User: The target is a DNA primase/polymerase bifunctional N-terminal domain-containing protein from Actinomycetes, possibly just one domain of it.

Target sequence: MPNWVCADGKRPIQVDGSPASSTMPSTWSSFAEVLASNAGDGYGFMLGHGSGIGCHDLDNAFNDAGRLEPWAVDVLAAIESPIFAEVSQSGRGLHVFVHAVEVRGFRRSMPNGGGHEFYSRGRFIRTTGNVWSWF

Starting antibody Fv, with heavy (HC) and light (LC) chains each numbered sequentially: VH: DVQLKQSGPGLVQPSQSLSITCTVSGFSLANNVIHWVRQSPGKGLEWLGVIELFDKKRYNAAFISRLTISKDNSKSQVFFKMNSLQANDTGIYYCGRLALVREKSYWGQGTSVTVSS VL: DIQMTQTTSSLSASLGDRVTISCRASQDLDNDVNWYQQKPDGTVKLLIYYADRLASGVPSRFSGSGSGTDYSLTISNLEQEDIATYFCQQGYSKQLTFGGGTKLEIK

Advisor: Every structure and binding outcome here is a prediction, with no measurement behind it.

User: What happens with HC p.Glu103Tyr in CDR-H3 and LC p.Arg53Phe in CDR-L2?

Advisor: The pair is predicted to impair binding. Two charged side chains become aromatic, but neither the start nor this variant settles into a reliable pose, so contacts cannot explain the result.

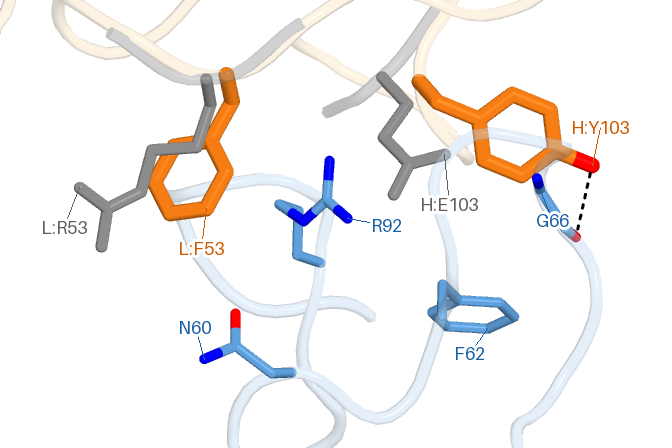
LC p.Arg53Phe and HC p.Glu103Tyr, with the old binder laid onto the new pose: old side chains gray, new ones orange, and target Asn60, Phe62, Gly66 and Arg92 blue. The close-ups each come from a single predicted structure, whose polar contacts are dashed; the discussion ignores those that don't recur across predictions.

User: And HC p.Arg58Met in CDR-H2 with LC p.Arg53His?

Advisor: Predicted affinity decreases. Two arginines are gone, but with the pose still uncertain, neither can be tied to a target partner.

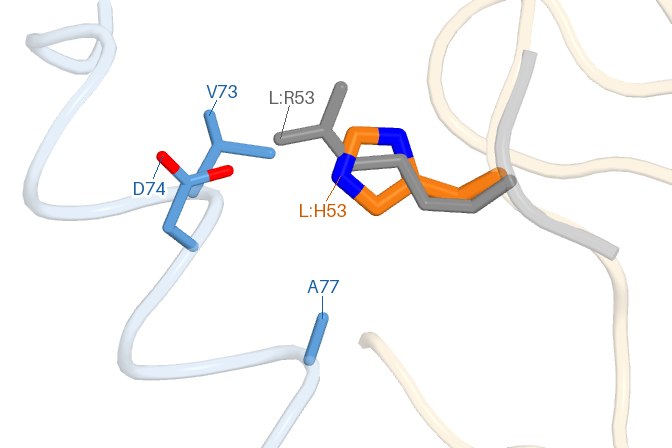
LC p.Arg53His with target Val73, Asp74 and Ala77, the old binder laid onto the new pose.

User: What about HC p.Glu52Pro alone?

Advisor: It is predicted to bind worse. Proline removes a charge and constrains the CDR-H2 backbone, though there is no dependable pose to show which matters. The start remains the working design.

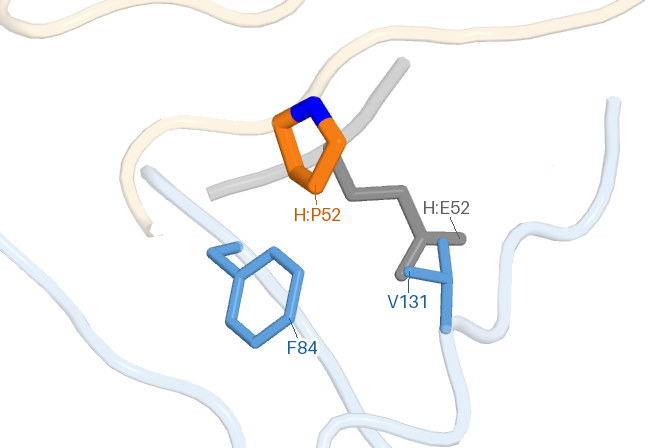
HC p.Glu52Pro with target Phe84 and Val131, the old binder laid onto the new pose.

User: How do HC p.Asn32Tyr in CDR-H1 and HC p.Glu103Pro fare?

Advisor: Predicted affinity increases greatly, and this becomes the working design. A well-defined pose emerges, with HC Tyr32 against target loop residues Pro82 and Phe135, and HC Pro103 against Ala77 on a target helix. Those nonpolar surfaces plausibly suit rings better than an amide and an acid, but the two contributions cannot be separated.

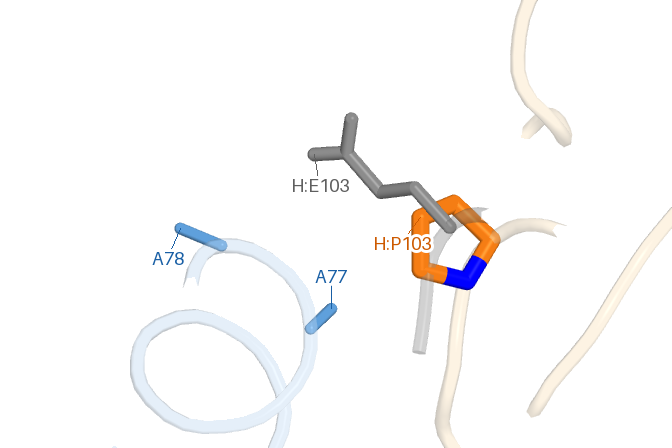
HC p.Glu103Pro with target Ala77 and Ala78.

User: What comes of HC p.Ala99Met, HC p.Pro103Met and LC p.Arg53Gly?

Advisor: This variant falls far behind in the prediction, and its pose becomes unreliable. In the working design, HC Ala99 has no lasting contact, HC Pro103 rests on target Ala77, and LC Arg53 forms a salt bridge with target Asp74 and a hydrogen bond to the Pro70 backbone. Losing these helix contacts could be responsible, as could added bulk at HC 99.

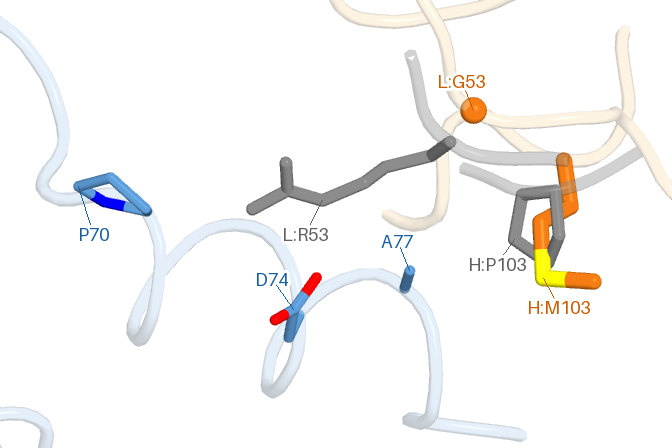
HC p.Pro103Met and LC p.Arg53Gly with target Pro70, Asp74 and Ala77.

User: What does LC p.Asp32Tyr do in CDR-L1?

Advisor: It is predicted to improve binding and joins the working design. The aspartate's salt bridge with target Arg67 gives way to a tyrosine that lies against that arginine and hydrogen-bonds to the target Leu68 backbone. LC Asp30 also loses its salt bridge with Arg67, and LC Arg53 its bond to target Pro70. Packing plus a backbone bond apparently outweighs these losses, perhaps because water competes well with exposed ion pairs.

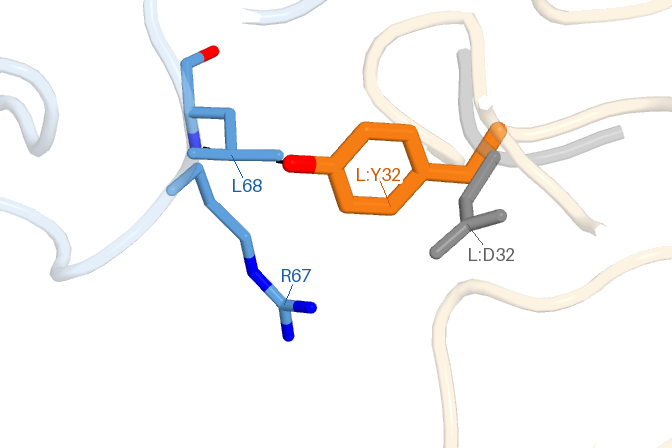
LC p.Asp32Tyr with target Arg67 and Leu68.

User: Consider HC p.Asn31Phe, HC p.Pro103Tyr and LC p.Tyr50Glu.

Advisor: Together they are predicted to impair binding severely, leaving no trustworthy pose. The original residues all touch the target: HC Asn31 at Ile83, HC Pro103 at Ala77, and LC Tyr50 at Pro70 and Val73. The new rings may be too large, and glutamate is a poor match for a nonpolar helix face near target Asp74, but no single cause is isolated.

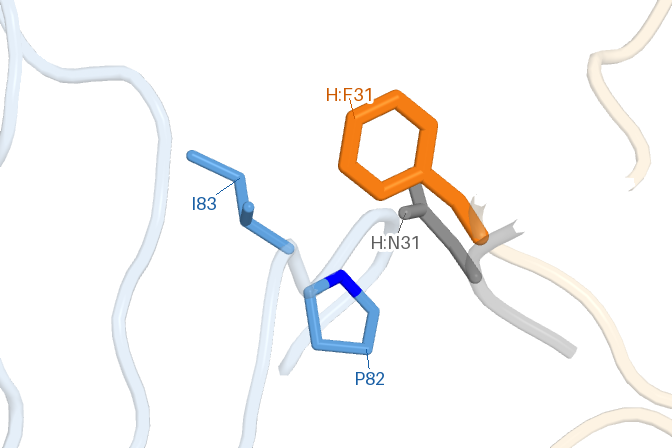
HC p.Asn31Phe with target Pro82 and Ile83, the variant laid onto the earlier design's pose.

User: And HC p.Asn31Ser, HC p.Lys57Thr and HC p.Val101Phe?

Advisor: The variant comes out ahead in the prediction, and all three are kept. HC Ser31 still touches target Ile83 and adds hydrogen bonds to the backbone of Pro82 and Ile83. At HC 101, valine meets only target Val73, whereas phenylalanine also reaches Leu68 and Trp132. HC 57 has no persistent contact either way, so the gain probably comes from one or both of the others.

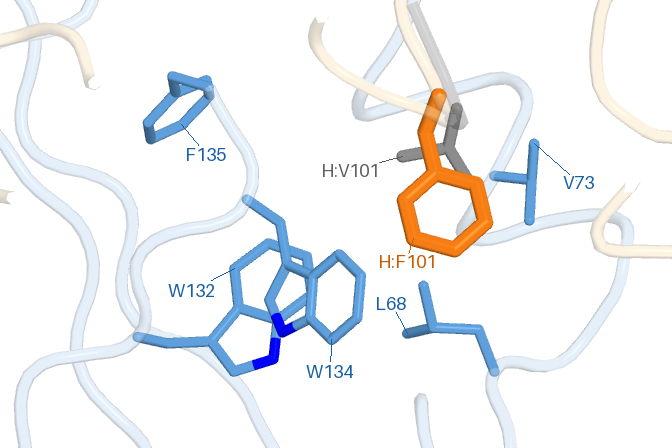
HC p.Val101Phe with target Leu68, Val73, Trp132, Trp134 and Phe135.

User: What about HC p.Leu53Val in CDR-H2?

Advisor: Predicted affinity is essentially unchanged, so leucine stays. It sits against Phe84 on a target strand, while the shorter valine only grazes target Val131 and Ser133. The Phe84 contact seems dispensable here.

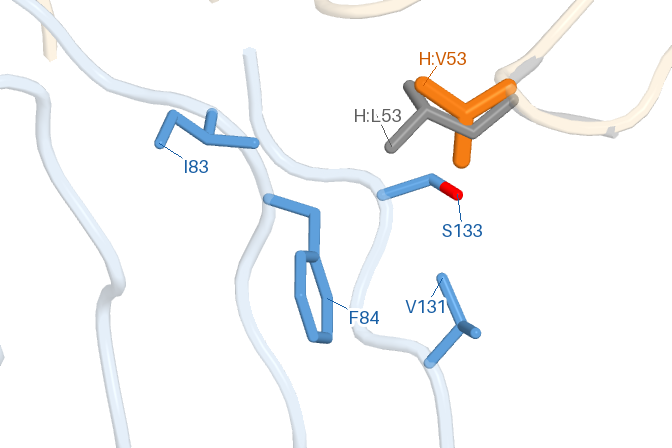
HC p.Leu53Val with target Ile83, Phe84, Val131 and Ser133.

User: How do HC p.Val33Ala, HC p.Arg58Tyr and HC p.Arg102Lys compare?

Advisor: They come out level in the prediction and are not adopted. HC 33 goes from packing on target Ser133 to a main-chain hydrogen bond with Phe135, and HC Glu52 gains a bond to Ser133. HC Lys102 retains arginine's bonds to the target backbone at Leu76 and Ile79, adding a bond and packing at Ala77. HC 58 stays out of steady contact. The extra hydrogen bonds bring no evident net benefit.

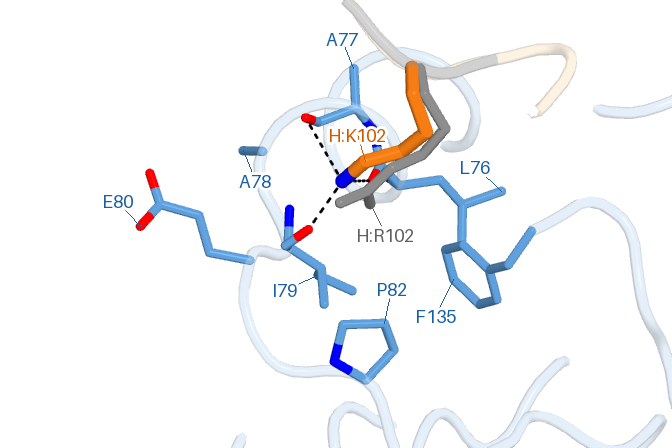
HC p.Arg102Lys with target Leu76, Ala77, Ile79 and Glu80.

User: What if HC p.Leu53Val and HC p.Arg102Lys come with HC p.Leu100Pro?

Advisor: That combination is predicted to bind worse. HC Val53 leaves target Phe84 and just brushes Val131, while HC Lys102 and HC Glu52 make the same bonds as in the previous variant. HC 100 shifts from skimming target Trp134 to packing on Phe135. The contacts offer no clear explanation; the replacements may simply fit poorly together.

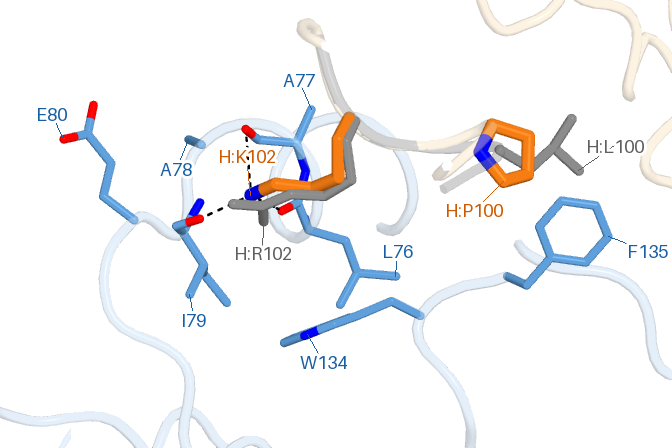
HC p.Arg102Lys and HC p.Leu100Pro with target Leu76, Ala77, Ile79, Trp134 and Phe135.

User: And HC p.Arg58Tyr, HC p.Leu100Pro and HC p.Arg102Ser?

Advisor: Predicted affinity increases, making this the working design. HC Pro100 now lies against target Trp134, which leucine hardly reaches. HC Ser102 gives up arginine's bonds to target Leu76 and Ile79 and, like HC Tyr58, has no steady partner. Meanwhile, HC Tyr32 gains a hydrogen bond to the target Glu80 backbone. A smaller residue at HC 102 may let its neighbors settle better, which would fit proline's different outcome alongside lysine, though other positions differ too.

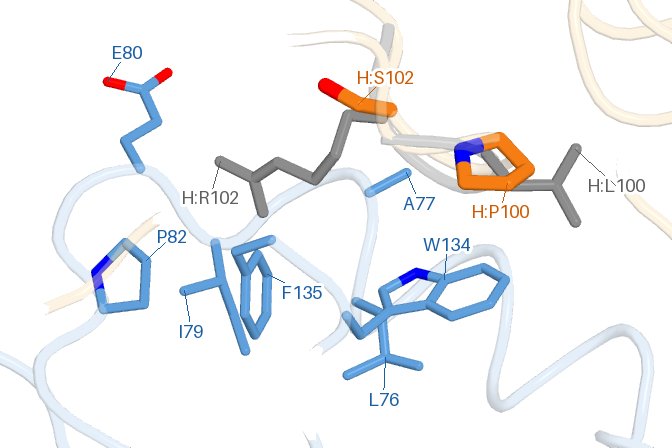
HC p.Arg102Ser and HC p.Leu100Pro with target Leu76, Ile79, Glu80, Trp134 and Phe135.

User: What happens with HC p.Tyr32Phe and HC p.Glu52Asp?

Advisor: Predicted affinity decreases sharply. HC Phe32 still packs against target Pro82 and Phe135 but lacks the hydroxyl to bond with the Glu80 backbone. HC Asp52, one carbon shorter, loses glutamate's contact with target Ser133. Either loss could be decisive, and HC Phe101 regaining contact with target Trp132 does not compensate.

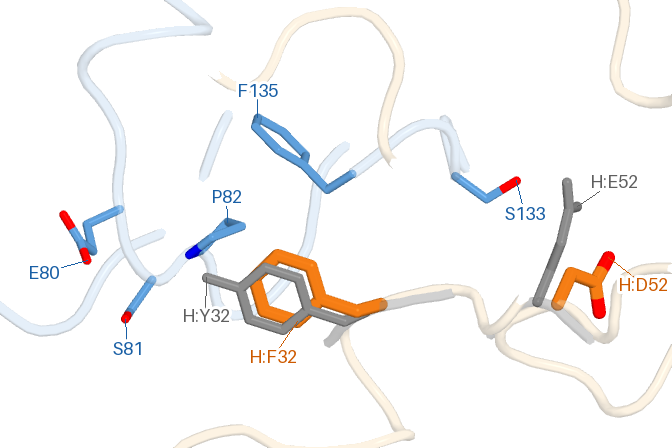
HC p.Tyr32Phe and HC p.Glu52Asp with target Glu80, Pro82, Ser133 and Phe135.

User: What about LC p.Tyr32Trp?

Advisor: It is predicted to bind about equally well, and tyrosine stays. Tryptophan trades the hydrogen bond to target Leu68 for packing against Leu68 and Val73. HC Phe101 moves off those two and onto target Leu76, Trp132 and Phe135, while LC Tyr92 loses a bond to target Arg67. The larger ring seems to take over surface that is already covered.

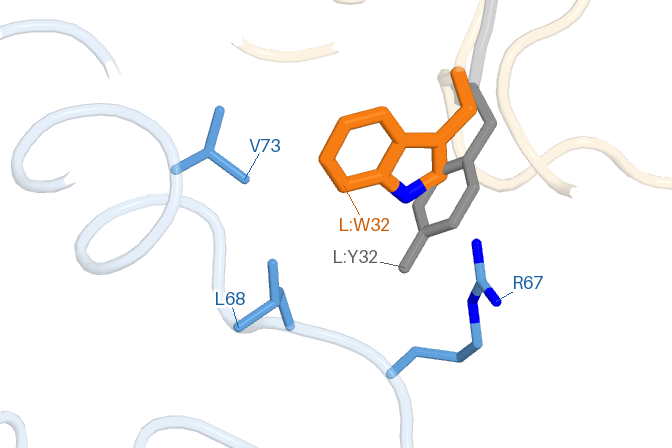
LC p.Tyr32Trp with target Arg67, Leu68 and Val73.

User: And HC p.Ala99Val?

Advisor: This replacement is predicted to impair binding greatly. Alanine now touches target Phe135, and valine touches both Phe135 and Trp134. HC Lys104 gains a salt bridge with target Glu80, but HC Tyr32 loses its bond to that residue's backbone. The branched side chain probably crowds a tight spot and unsettles the tyrosine, despite adding contacts.

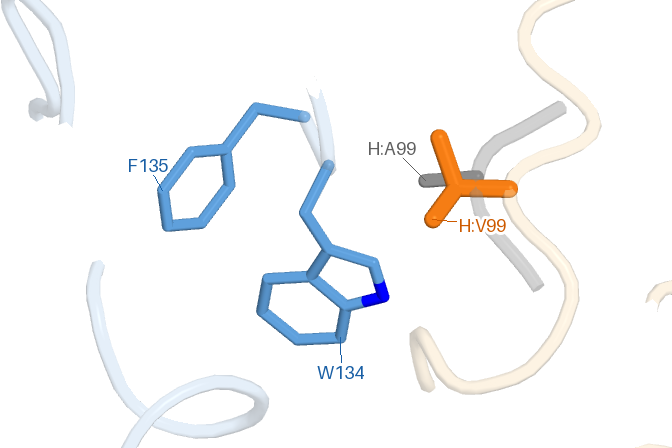
HC p.Ala99Val with target Trp134 and Phe135.

User: How do HC p.Leu53Ile, HC p.Pro100Gly and LC p.Asp30Gly fare?

Advisor: They are predicted to bind much worse. HC Ile53 shifts from target Phe84 to Val131, and HC Gly100 leaves Trp134, scarcely reaching Phe135. LC Gly30 forfeits the packing and salt bridge with target Arg67 that aspartate has regained in the working design. HC Val33 and HC Ala99 lose packing too, and LC Tyr92 its hydrogen bond. Since valine is tolerated at HC 53 on its own, the flexible glycines are the likelier causes.

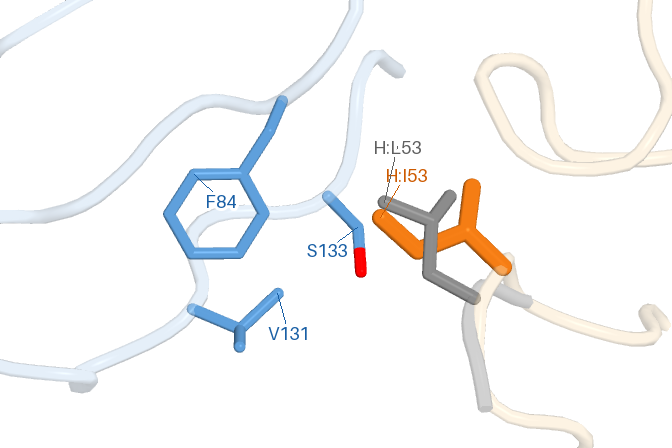
HC p.Leu53Ile with target Phe84, Val131 and Ser133.

User: What about HC p.Pro100Lys, HC p.Phe101Val and LC p.Tyr92Val in CDR-L3?

Advisor: Predicted affinity holds roughly steady, and the working design stands. HC Lys100 only brushes target Trp134, while HC Val101 keeps Trp134 but loses Leu68 and Val73. LC Val92 touches target Arg67 without tyrosine's hydrogen bond, and HC Val33 and HC Ala99 lose packing. The contacts do not explain why these losses cost so little.

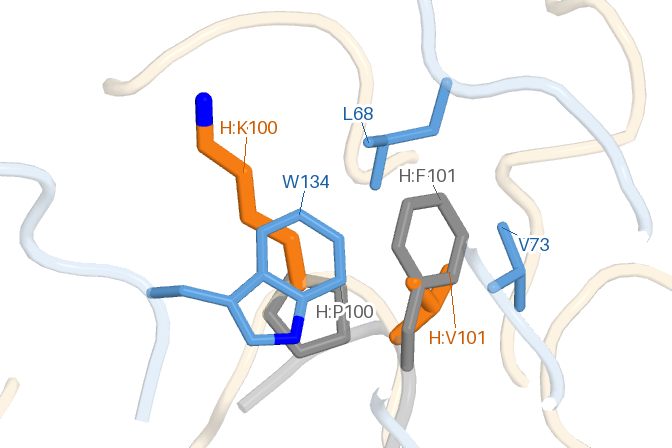
HC p.Phe101Val and HC p.Pro100Lys with target Leu68, Val73 and Trp134.

User: Which design is best overall?

Advisor: The one carrying HC p.Asn31Ser, p.Asn32Tyr, p.Lys57Thr, p.Arg58Tyr, p.Leu100Pro, p.Val101Phe, p.Arg102Ser and p.Glu103Pro, plus LC p.Asp32Tyr. It has a well-defined modelled interface and is predicted to bind far better than the start.

Final sequence: VH: DVQLKQSGPGLVQPSQSLSITCTVSGFSLASYVIHWVRQSPGKGLEWLGVIELFDKTYYNAAFISRLTISKDNSKSQVFFKMNSLQANDTGIYYCGRLAPFSPKSYWGQGTSVTVSS VL: DIQMTQTTSSLSASLGDRVTISCRASQDLDNYVNWYQQKPDGTVKLLIYYADRLASGVPSRFSGSGSGTDYSLTISNLEQEDIATYFCQQGYSKQLTFGGGTKLEIK

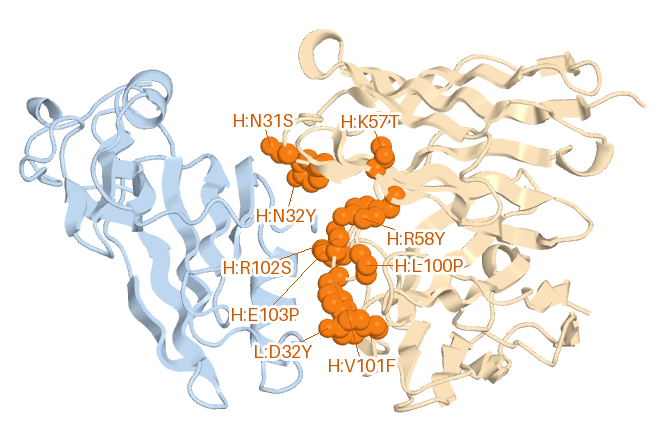
The whole final complex, with the target pale blue, the binder pale orange and side chains that differ from the start as orange spheres.

User: What does this target want from a binder?

Advisor: The predictions favor nonpolar packing secured by hydrogen bonds to the target backbone. Around target Glu80 to Ile83, that means tyrosine at HC 32 and a small polar serine at HC 31. The target's C-terminal loop is met by HC Phe54 at Val131, HC Val33 and Glu52 at Ser133, HC Pro100 and Phe101 at Trp134, and a small alanine at HC 99 against Phe135.

On the target helix, they favor LC Tyr50 over Pro70 and Val73, compact HC Pro103 and framework LC Tyr49 at Ala77, and positive LC Arg53 opposite Asp74. Target Arg67 and Leu68 suit an aromatic at LC 32, supported by acidic LC Asp30 and by LC Tyr92. There is some latitude at HC 53, 100 and 101 and LC 92, and HC 102 need not touch the target.

The clearest thing to avoid is extra bulk at HC 99. The predictions also disfavor large residues at HC 31 and 103, trimming HC Tyr32 or Glu52, an acid at LC 50, losing LC Arg53, and glycine at HC 100 or LC 30, although these warnings rest on combined replacements.